Mutating a nanobody against an Acidobacteriota anti-sigma factor antagonist

The starting design was a 122-residue nanobody (VHH), modelled with all three CDR loops against an anti-sigma factor antagonist from Acidobacteriota. The target sequence may be just one domain of that protein.

Target: MGEIVSISGRVAIDTSSRMRDRLADALRSKPDALTIDLTQVDYMDTSGLATLIEAMRLARQQNTELLLRGVQEQPRYLLRVSDLDRVFPIEEDAKP

Starting nanobody: QVQLVESGGGLVQAGASLRLSCAASGSTFTSNTLSMGWYRQAPGKQRELVAAISPLGARTNYADSVKGRFTISRDRAKNMVYLQMNSLKPEDTAVYYCNFGNLWTYRPGDSWGQGTQVTVSS

Folding the sequences together gives this model.
Amino acid sequence: MGEIVSISGRVAIDTSSRMRDRLADALRSKPDALTIDLTQVDYMDTSGLATLIEAMRLARQQNTELLLRGVQEQPRYLLRVSDLDRVFPIEEDAKP
Amino acid sequence: QVQLVESGGGLVQAGASLRLSCAASGSTFTSNTLSMGWYRQAPGKQRELVAAISPLGARTNYADSVKGRFTISRDRAKNMVYLQMNSLKPEDTAVYYCNFGNLWTYRPGDSWGQGTQVTVSS
């Protein structure tokens, strides 16, 4: 059973606690997978990355696969320069 | 650094099956944290993604040309990734490589193993 959490707006130090709480709530049901939809996120800073990493660690402890979807250019660049785009499975539309 | 060792290739006739194995190890690598994939490269062509599997196995993806014939799987306890290839066609002839990276993007790791040759005769 999969869960989807859609995040919108900026994910930065002043908003990341809301994302943390929403992800924790979604993980409480211990789904097989949790997809974080970032389609409407046009900006993310390192606090957003830390929140994603924390969610991944929690998900792994309970065998929940954590996936990202809809990663826009700025957050994608941030993931790439930190090599986290190799750690987080990114689910895209079916394109080569 | 990651060490990737592919095995299981060979020369077979069309319609046959092969099972490829990938052993991944290294001081900074854990198979439980990364998506893994199989790629292939035929002579004169670009390397292409064939199949990929997420770290816990909850998601897989396949190239259209192999859907229904190939199955990717992983054994997390043994740090192994497998590619079961059924109903092989001459068009599947290539060197097959495993690598880590996000299976939904074309950004595999920078280091490649020697690969394993699969040759399918008509």
């Amino acid at each position: 059973m999969g869960e989807i959490v859609s995040i919108s707006g900026r994910v930065a130090i002043d908003t990341s606690s809301r994302m943390r709480d929403r992800l924790a709530d979604a993980l409480r049901s211990k789904p097989d997978a949790l997809t974080i939809d970032l389609t409407q996120v046009d900006y993310m800073d390192t606090s957003g990355l830390a929140t994603l990493i924390e969610a991944m660690r929690l998900a792994r402890q309970q065998n929940t696969e954590l996936l990202l979807r809809g990663v826009q250019e700025q957050p994608r660049y941030l993931l790439r320069v930190s090599d986290l785009d190799r750690v987080f499975p990114i689910e895209e539309d079916a394109k080569p | 650094q990651v060490q990737l060792v592919e095995s299981g290739g060979g020369l077979v006739q069309a319609g046959a099956s092969l099972r490829l194995s990938c052993a991944a190890s290294g001081s900074t690598f854990t198979s439980n944290t990364l998506s893994m994939g199989w790629y292939r490269q035929a002579p004169g062509k670009q390397r292409e993604l064939v199949a990929a599997i997420s770290p816990l196995g909850a998601r897989t993806n396949y190239a259209d040309s192999v859907k229904g014939r190939f199955t990717i799987s992983r054994d997390r306890a043994k740090n192994m990734v497998y590619l079961q290839m059924n109903s092989l066609k001459p068009e599947d002839t290539a060197v097959y490589y495993c690598n880590f990276g996000n299976l939904w993007t074309y950004r595999p790791g920078d280091s490649w193993g020697q690969g394993t040759q699969v040759t399918v005769s008509s």

Numbering runs sequentially along each chain, with no antibody scheme. CDR1 reached the target's R60, R86 and V87. CDR2 lay along the target strand carrying E65 and L67, hydrogen bonding repeatedly to E65. CDR3 covered the target's F88 to E91 loop and the charged patch of R80, D83, D85 and R86. All structures and binding outcomes here were computed, and none was measured.

Design 1. The mutations were S54->Y/L56->S/N102->I. S54 had hydrogen bonded to target E65, L56 had rested against target R60, N63 and E65, and N102 had hydrogen bonded to the target backbone at F88 and I90. The predicted effect was much weaker binding, and the starting design remained the running best. No reliable pose emerged, though losing two small polar side chains and a leucine's bulk could plausibly have undermined both loops.

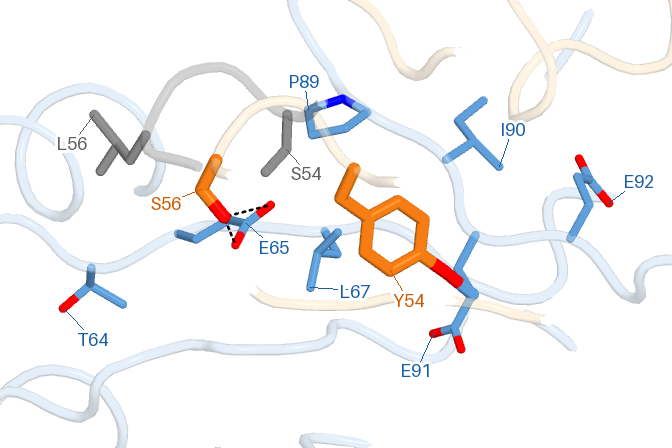
L56->S and S54->Y near target E65, L67 and P89, with old side chains gray, new ones orange and target residues blue. In every panel, a dashed line is a polar contact in that particular model; some don't hold up in repeat predictions, and the text doesn't count them.

Design 2. Next came L56->W/R59->E/R107->K. L56 had lain beside target R60, R59 had touched target L67, and R107 had formed salt bridges with target D83 and D85. This binder was predicted to engage the target far less tightly than the running best. Its placement was uncertain, but E59 would have brought negative charge near target E65, and lysine may bridge two carboxylates less readily than arginine.

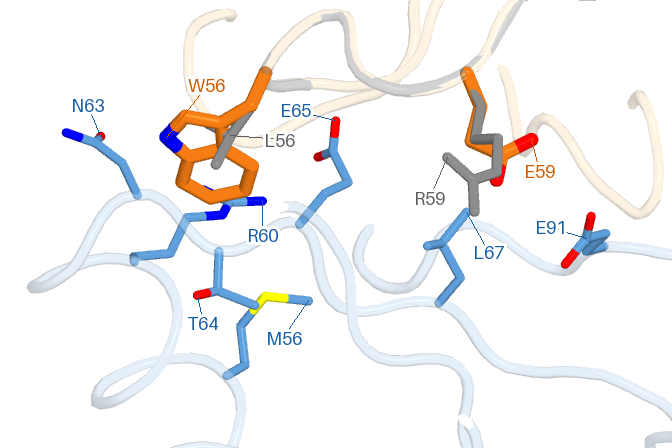
L56->W and R59->E laid onto the earlier design's pose, near target R60, N63, E65 and L67.

Design 3. In S54->T/R59->F/G109->V, the old serine had bonded to target E65, the arginine had touched target L67, and the glycine had grazed target R86. The variant was modelled as about as effective as the running best and was not carried forward. T54 kept the hydrogen bond and reached target P89, while F59 spread over target A33, E65 and L67. Binder P55 lost its contact with P89 and V109 made no consistent contact, so gains and losses may have cancelled.

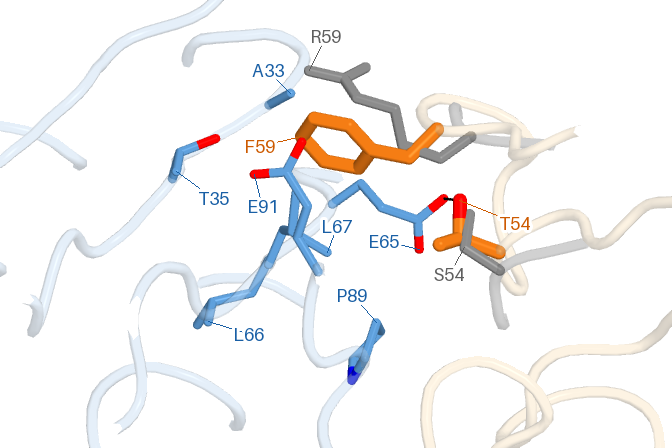
R59->F and S54->T beside target A33, E65, L67 and P89.

Design 4. L56->Y/G57->N changed two neighbors whose backbones had both hydrogen bonded to target E65. The pair was predicted to weaken binding greatly and was dropped. With no dependable pose, I could only guess that the larger side chains crowded this part of CDR2.

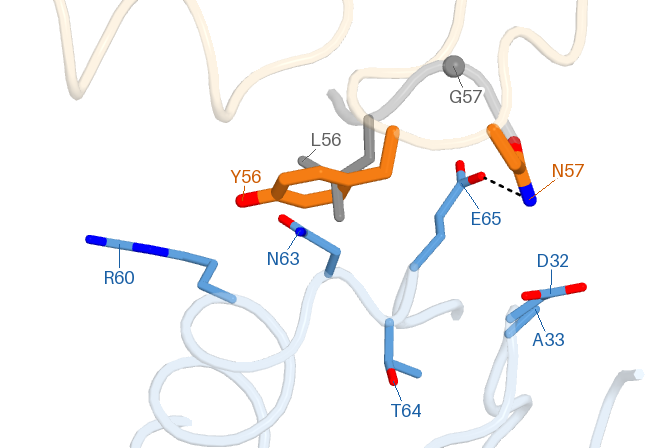
L56->Y and G57->N near target R60, N63, T64 and E65.

Design 5. The mutations were N32->W/N102->F/W104->Y. N32's backbone had bonded to target R60, N102 had bonded to the target's loop backbone, and W104 had leaned on target I90 and E91. The variant probably bound much worse, according to the prediction. It could not be placed reliably. Like the earlier isoleucine, F102 lacked an amide for hydrogen bonding, which was one possible cause.

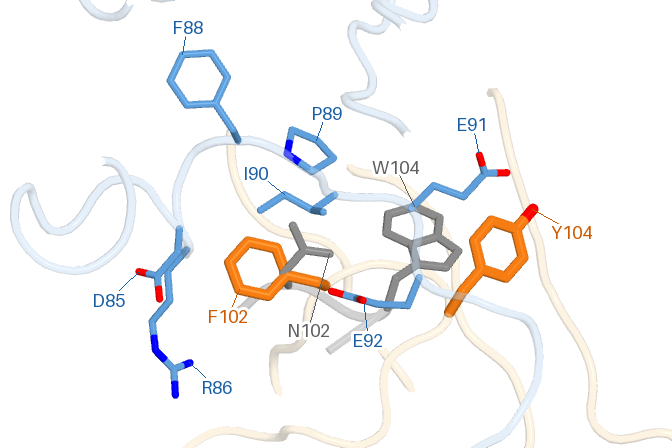
W104->Y and N102->F by the target stretch from F88 to E92.

Design 6. N32->Q/S54->R/W104->M replaced residues that had met target R60, E65 and I90/E91, respectively. The expected effect was a large loss of binding, with no trustworthy pose to inspect. Arginine might seem a natural partner for target E65, but position 54 may have had too little room, and methionine gave up tryptophan's broad ring.

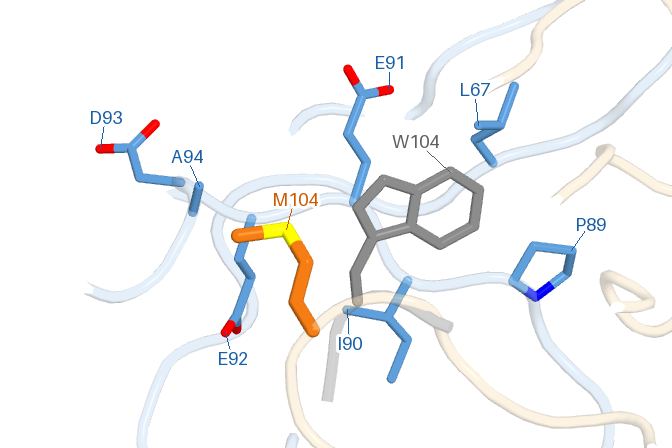
W104->M near target L67, I90 and E91.

Design 7. This one was N32->R/P55->L/G109->S. N32 had bonded to target R60, P55 had sat against target P89, and G109 had brushed target R86. The binder was predicted to hold the target far less tightly than the running best. The pose was unresolved, though R32 could have repelled target R60 and removing the proline could have loosened CDR2.

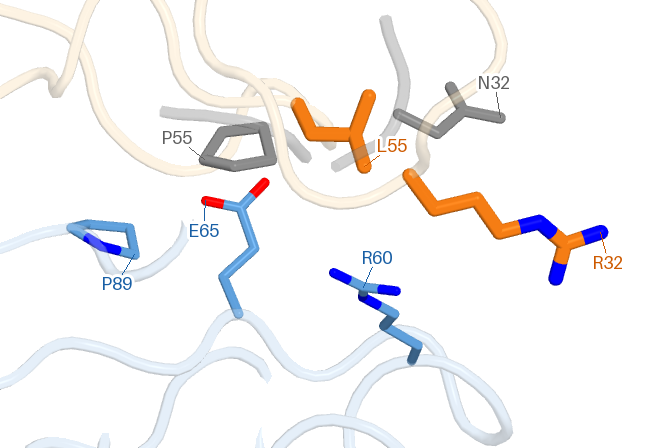
P55->L and N32->R near target R60, E65 and P89.

Design 8. L34->R/R107->E replaced a leucine lying against target R86 and V87 and the arginine paired with target D83 and D85. The variant came out as a much weaker binder in the prediction, leaving the starting design in place. No pose was convincing, but both mutations put a charge near like charges on the target, so repulsion was a reasonable suspect.

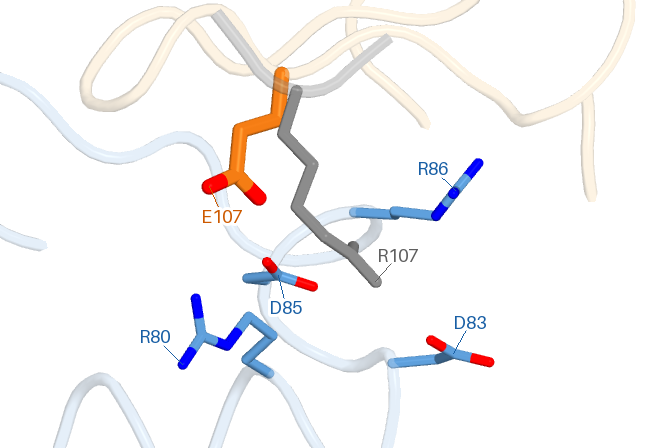
R107->E laid onto the earlier design's pose, among target R80, D83, D85 and R86.

Design 9. In L34->Y/S54->T, the leucine had contacted target R86 and V87, and the serine had bonded to target E65. The pair was predicted to strengthen binding and became the running best. Y34 covered the same two residues, T54 kept its hydrogen bond while adding target P89, and binder R107 gained a backbone hydrogen bond to target R86. A ring against arginine and an extra methyl against proline may both have improved the fit, although neither was tested alone.

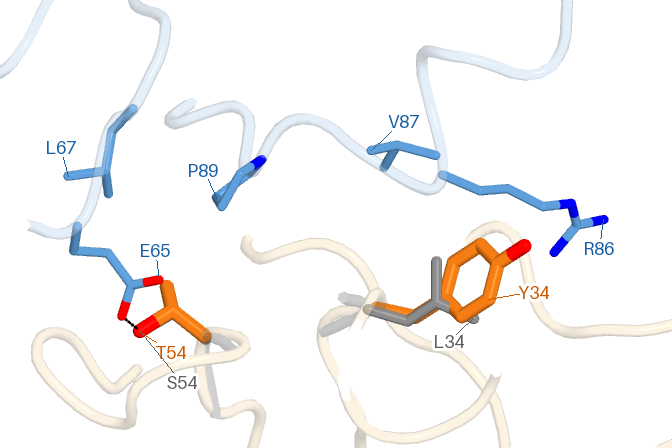
S54->T and L34->Y with target E65, P89, R86 and V87.

Design 10. Next was S35->G/A58->K/Y106->G. S35 had only skimmed target R86 and P89, A58 had touched target E65 and bonded to it through its backbone, and Y106 had made no lasting contact. The variant probably bound better, as modelled, and all three mutations were carried forward. G35 formed a backbone-to-backbone hydrogen bond with target R86. K58 kept the E65 bond and added a salt bridge to target D32 and a hydrogen bond to the target's N63 backbone. G106 stayed out of contact, so closer approach at 35 and charge pairing at 58 seemed the likelier explanations.

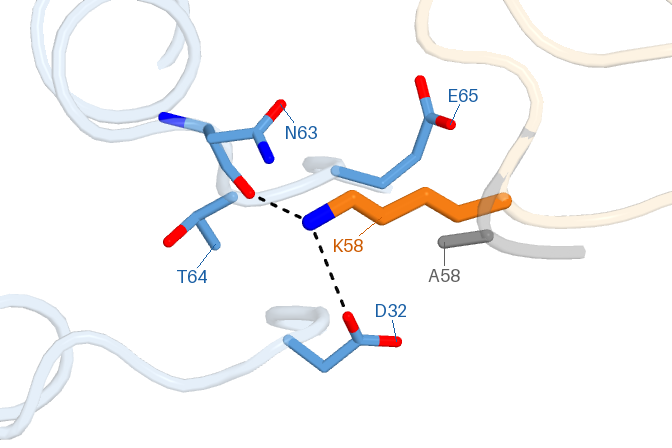
A58->K beside target D32, N63 and E65.

Design 11. The mutations were P55->R/F100->L/G109->L. P55 had contacted target R60 and P89, F100 had lain against target R86, and G109 had been at the edge of R86. The predicted effect was far weaker binding than the running best. R55 lost P89 and sat near the like charge of target R60, while L100 still touched R86. CDR1 lost its contacts with target V87 and the G35 backbone bond, suggesting that the disturbance had spread beyond the mutated loops.

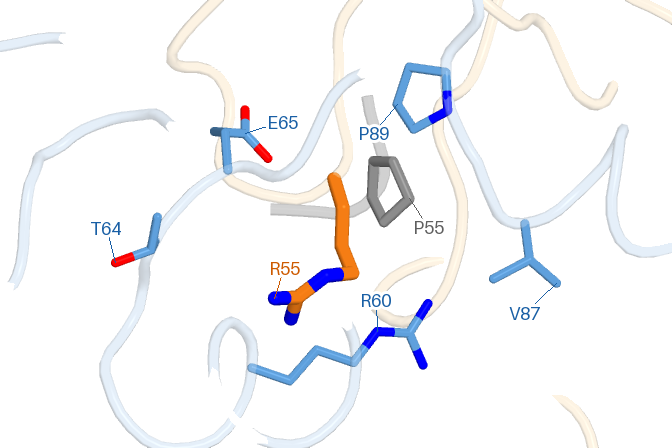
P55->R near target R60 and P89.

Design 12. K58->R/R107->E changed the binder's salt-bridge partners for target D32 and for target D83 and D85. This binder was expected to engage the target much less tightly than the running best. R58 preserved the salt bridge and hydrogen bonds, but E107 lost both of its bridges and made only glancing contact. The G35 backbone bond also went. That pointed toward the charge reversal, without clearing R58.

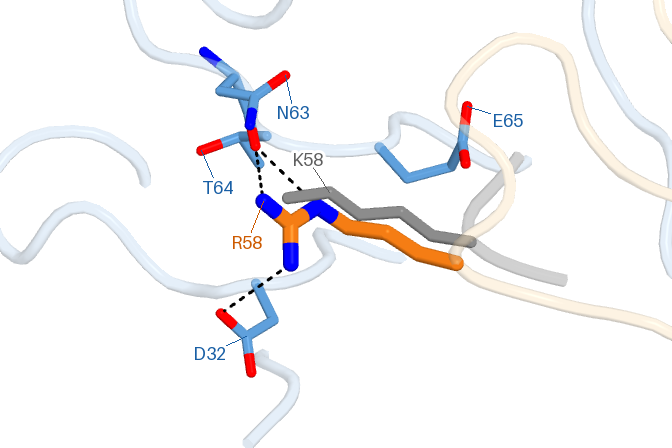
K58->R beside target D32, N63 and E65.

Design 13. In N32->D/R59->Y/L103->P, binder N32 had only brushed target R60, R59 had touched target L67 and paired with target D32, and L103 had contacted target E91. The variant was a stronger binder in the prediction and became the running best. The binder's new D32 formed a salt bridge with target R60, and Y59 gave up its charge pair to cover target A33, E65 and L67. P103 hardly touched the target, but binder T105 gained a hydrogen bond to the target's I90 backbone as N102 lost those to D85 and F88. Since F59 had made similar contacts in a neutral design, the new salt bridge or a reshaped CDR3 may have mattered more.

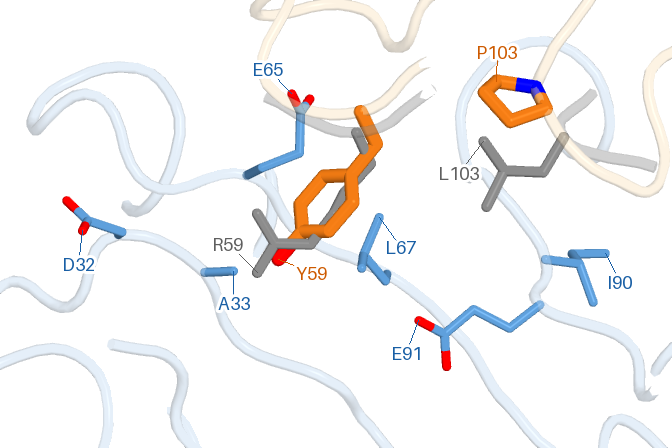
R59->Y and L103->P near target A33, E65, L67, I90 and E91.

Design 14. T54->P/G109->A replaced the threonine bonded to target E65 and the glycine just reaching target R86. The pair was predicted to weaken binding sharply and was set aside. P54 still touched target E65 and P89 but had no hydroxyl, and the binder's Y59 and F100 lost contact with E65 and R86, respectively. The missing hydrogen bond was a plausible cause, as was a distorted CDR2.

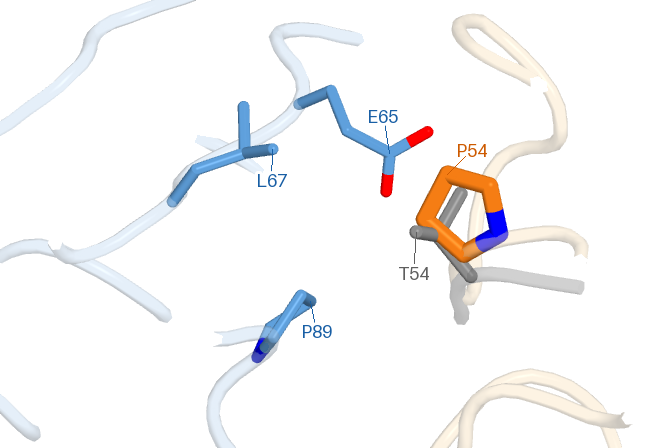
T54->P by target E65, L67 and P89.

Design 15. The mutations were Y34->V/G57->L/G109->S. Y34 had covered target R86 and V87, G57's backbone had bonded to target E65, and G109 had been marginal at R86. By prediction, the variant probably bound much worse than the running best. L57 kept the backbone bond and S109 stayed marginal, but V34 made only faint contact and binder T105 lost its bond to target I90. Valine may have been too short to fill the space.

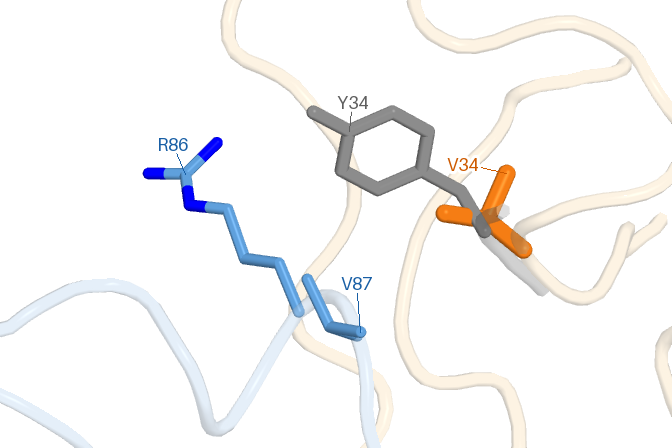
Y34->V beside target R86 and V87.

Design 16. Y34->R/P103->G changed the ring against target R86 and V87 and a proline lightly touching target I90. The expected effect was much weaker binding. R34 only grazed R86, and G103 made no stable contact. In CDR3, F100, T105 and R107 all lost interactions, although D110 gained a salt bridge with target R86. An arginine facing arginine and a more flexible loop could each have contributed.

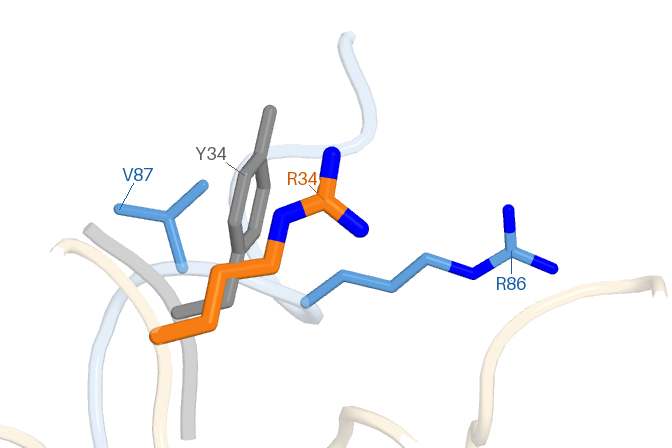
Y34->R beside target R86 and V87.

Design 17. In T54->V/P108->E/D110->G, T54 had bonded to target E65, P108's backbone had bonded to target R86, and D110 had scarcely reached R86. The binder was modelled as engaging far less tightly than the running best. V54 kept threonine's shape and both neighbors but lost the hydrogen bond, again suggesting that the hydroxyl mattered. However, the backbone bonds from binder positions 107 and 108 to R86 also disappeared, as did T105's bond to target I90.

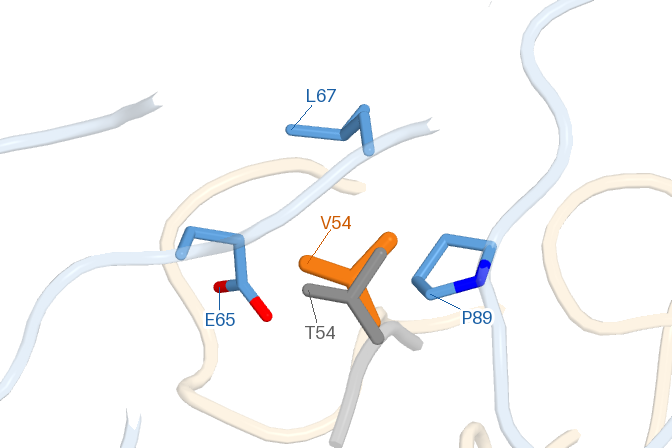
T54->V by target E65, L67 and P89.

Design 18. L56->H/Y59->N replaced the leucine against target R60, N63, T64 and E65 and the tyrosine over target A33, E65 and L67. The variant was a much weaker predicted binder than the running best. H56 kept most contacts but lost T64, while N59 hydrogen bonded to E65 and left A33 and L67. The new hydrogen bonding apparently could not make up for the lost nonpolar contact.

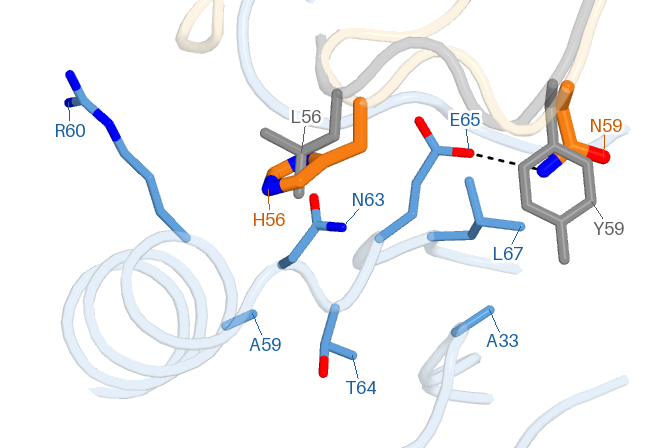
L56->H and Y59->N near target A33, R60, T64, E65 and L67.

Design 19. The mutations were T54->M/R107->D/P108->E. T54 had bonded to target E65, R107 had bridged target D83 and D85, and P108's backbone had bonded to target R86. The set was predicted to weaken binding greatly and was dropped. No reliable pose was found, but losing the hydroxyl and bringing acids toward the target's aspartates fitted the earlier pattern.

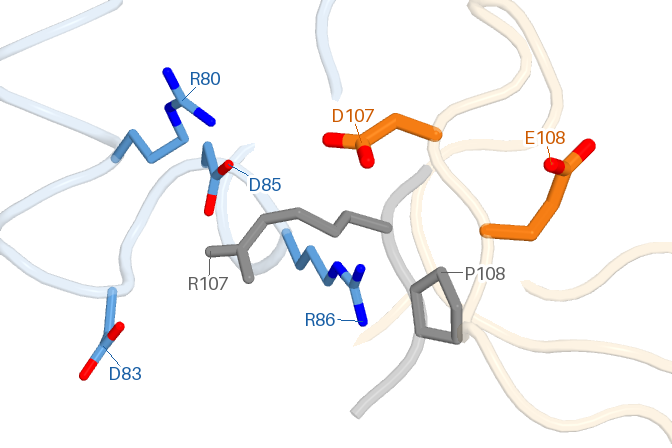
R107->D and P108->E near target R80, D83, D85 and R86.

The overall best was design 13, carrying N32->D/L34->Y/S35->G/S54->T/A58->K/R59->Y/L103->P/Y106->G. It was predicted to bind far better than the start, with a confidently modelled interface.

Final nanobody: QVQLVESGGGLVQAGASLRLSCAASGSTFTSDTYGMGWYRQAPGKQRELVAAITPLGKYTNYADSVKGRFTISRDRAKNMVYLQMNSLKPEDTAVYYCNFGNPWTGRPGDSWGQGTQVTVSS

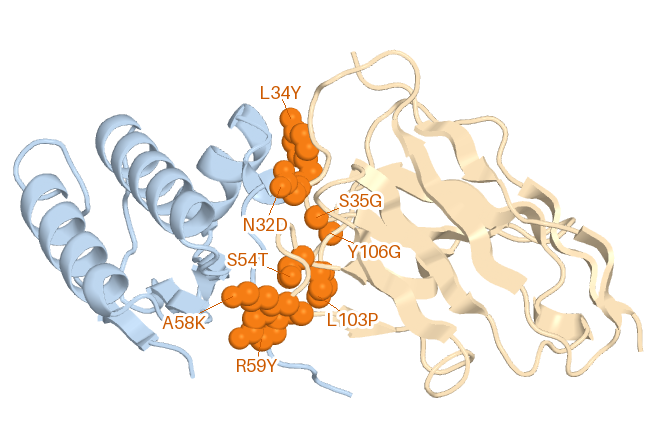
The whole final complex, with the target pale blue, the binder pale orange and side chains that differ from the start as orange spheres.

Because the mutations always came in groups, the preferences at individual positions remained inferences. Around target E65, the predictions favored a small hydroxyl side chain at binder position 54, with P55, L56 and G57 retained. They also favored K58 reaching target D32, and an aromatic ring at 59 over target A33 and L67. Around target R60, R86 and V87, they favored an acid at binder position 32, tyrosine at 34 and glycine at 35. In CDR3, the favored designs kept N102 and W104 against the target's P89 to E91 loop, P108 by target R86, and R107 paired with target D83 and D85.

The predictions argued against losing the hydroxyl at binder position 54, placing arginine at 32, 34 or 55 near the target's arginines, or putting an acid at 107. Every design that replaced L56, G57, N102 or W104 was also predicted to bind much worse.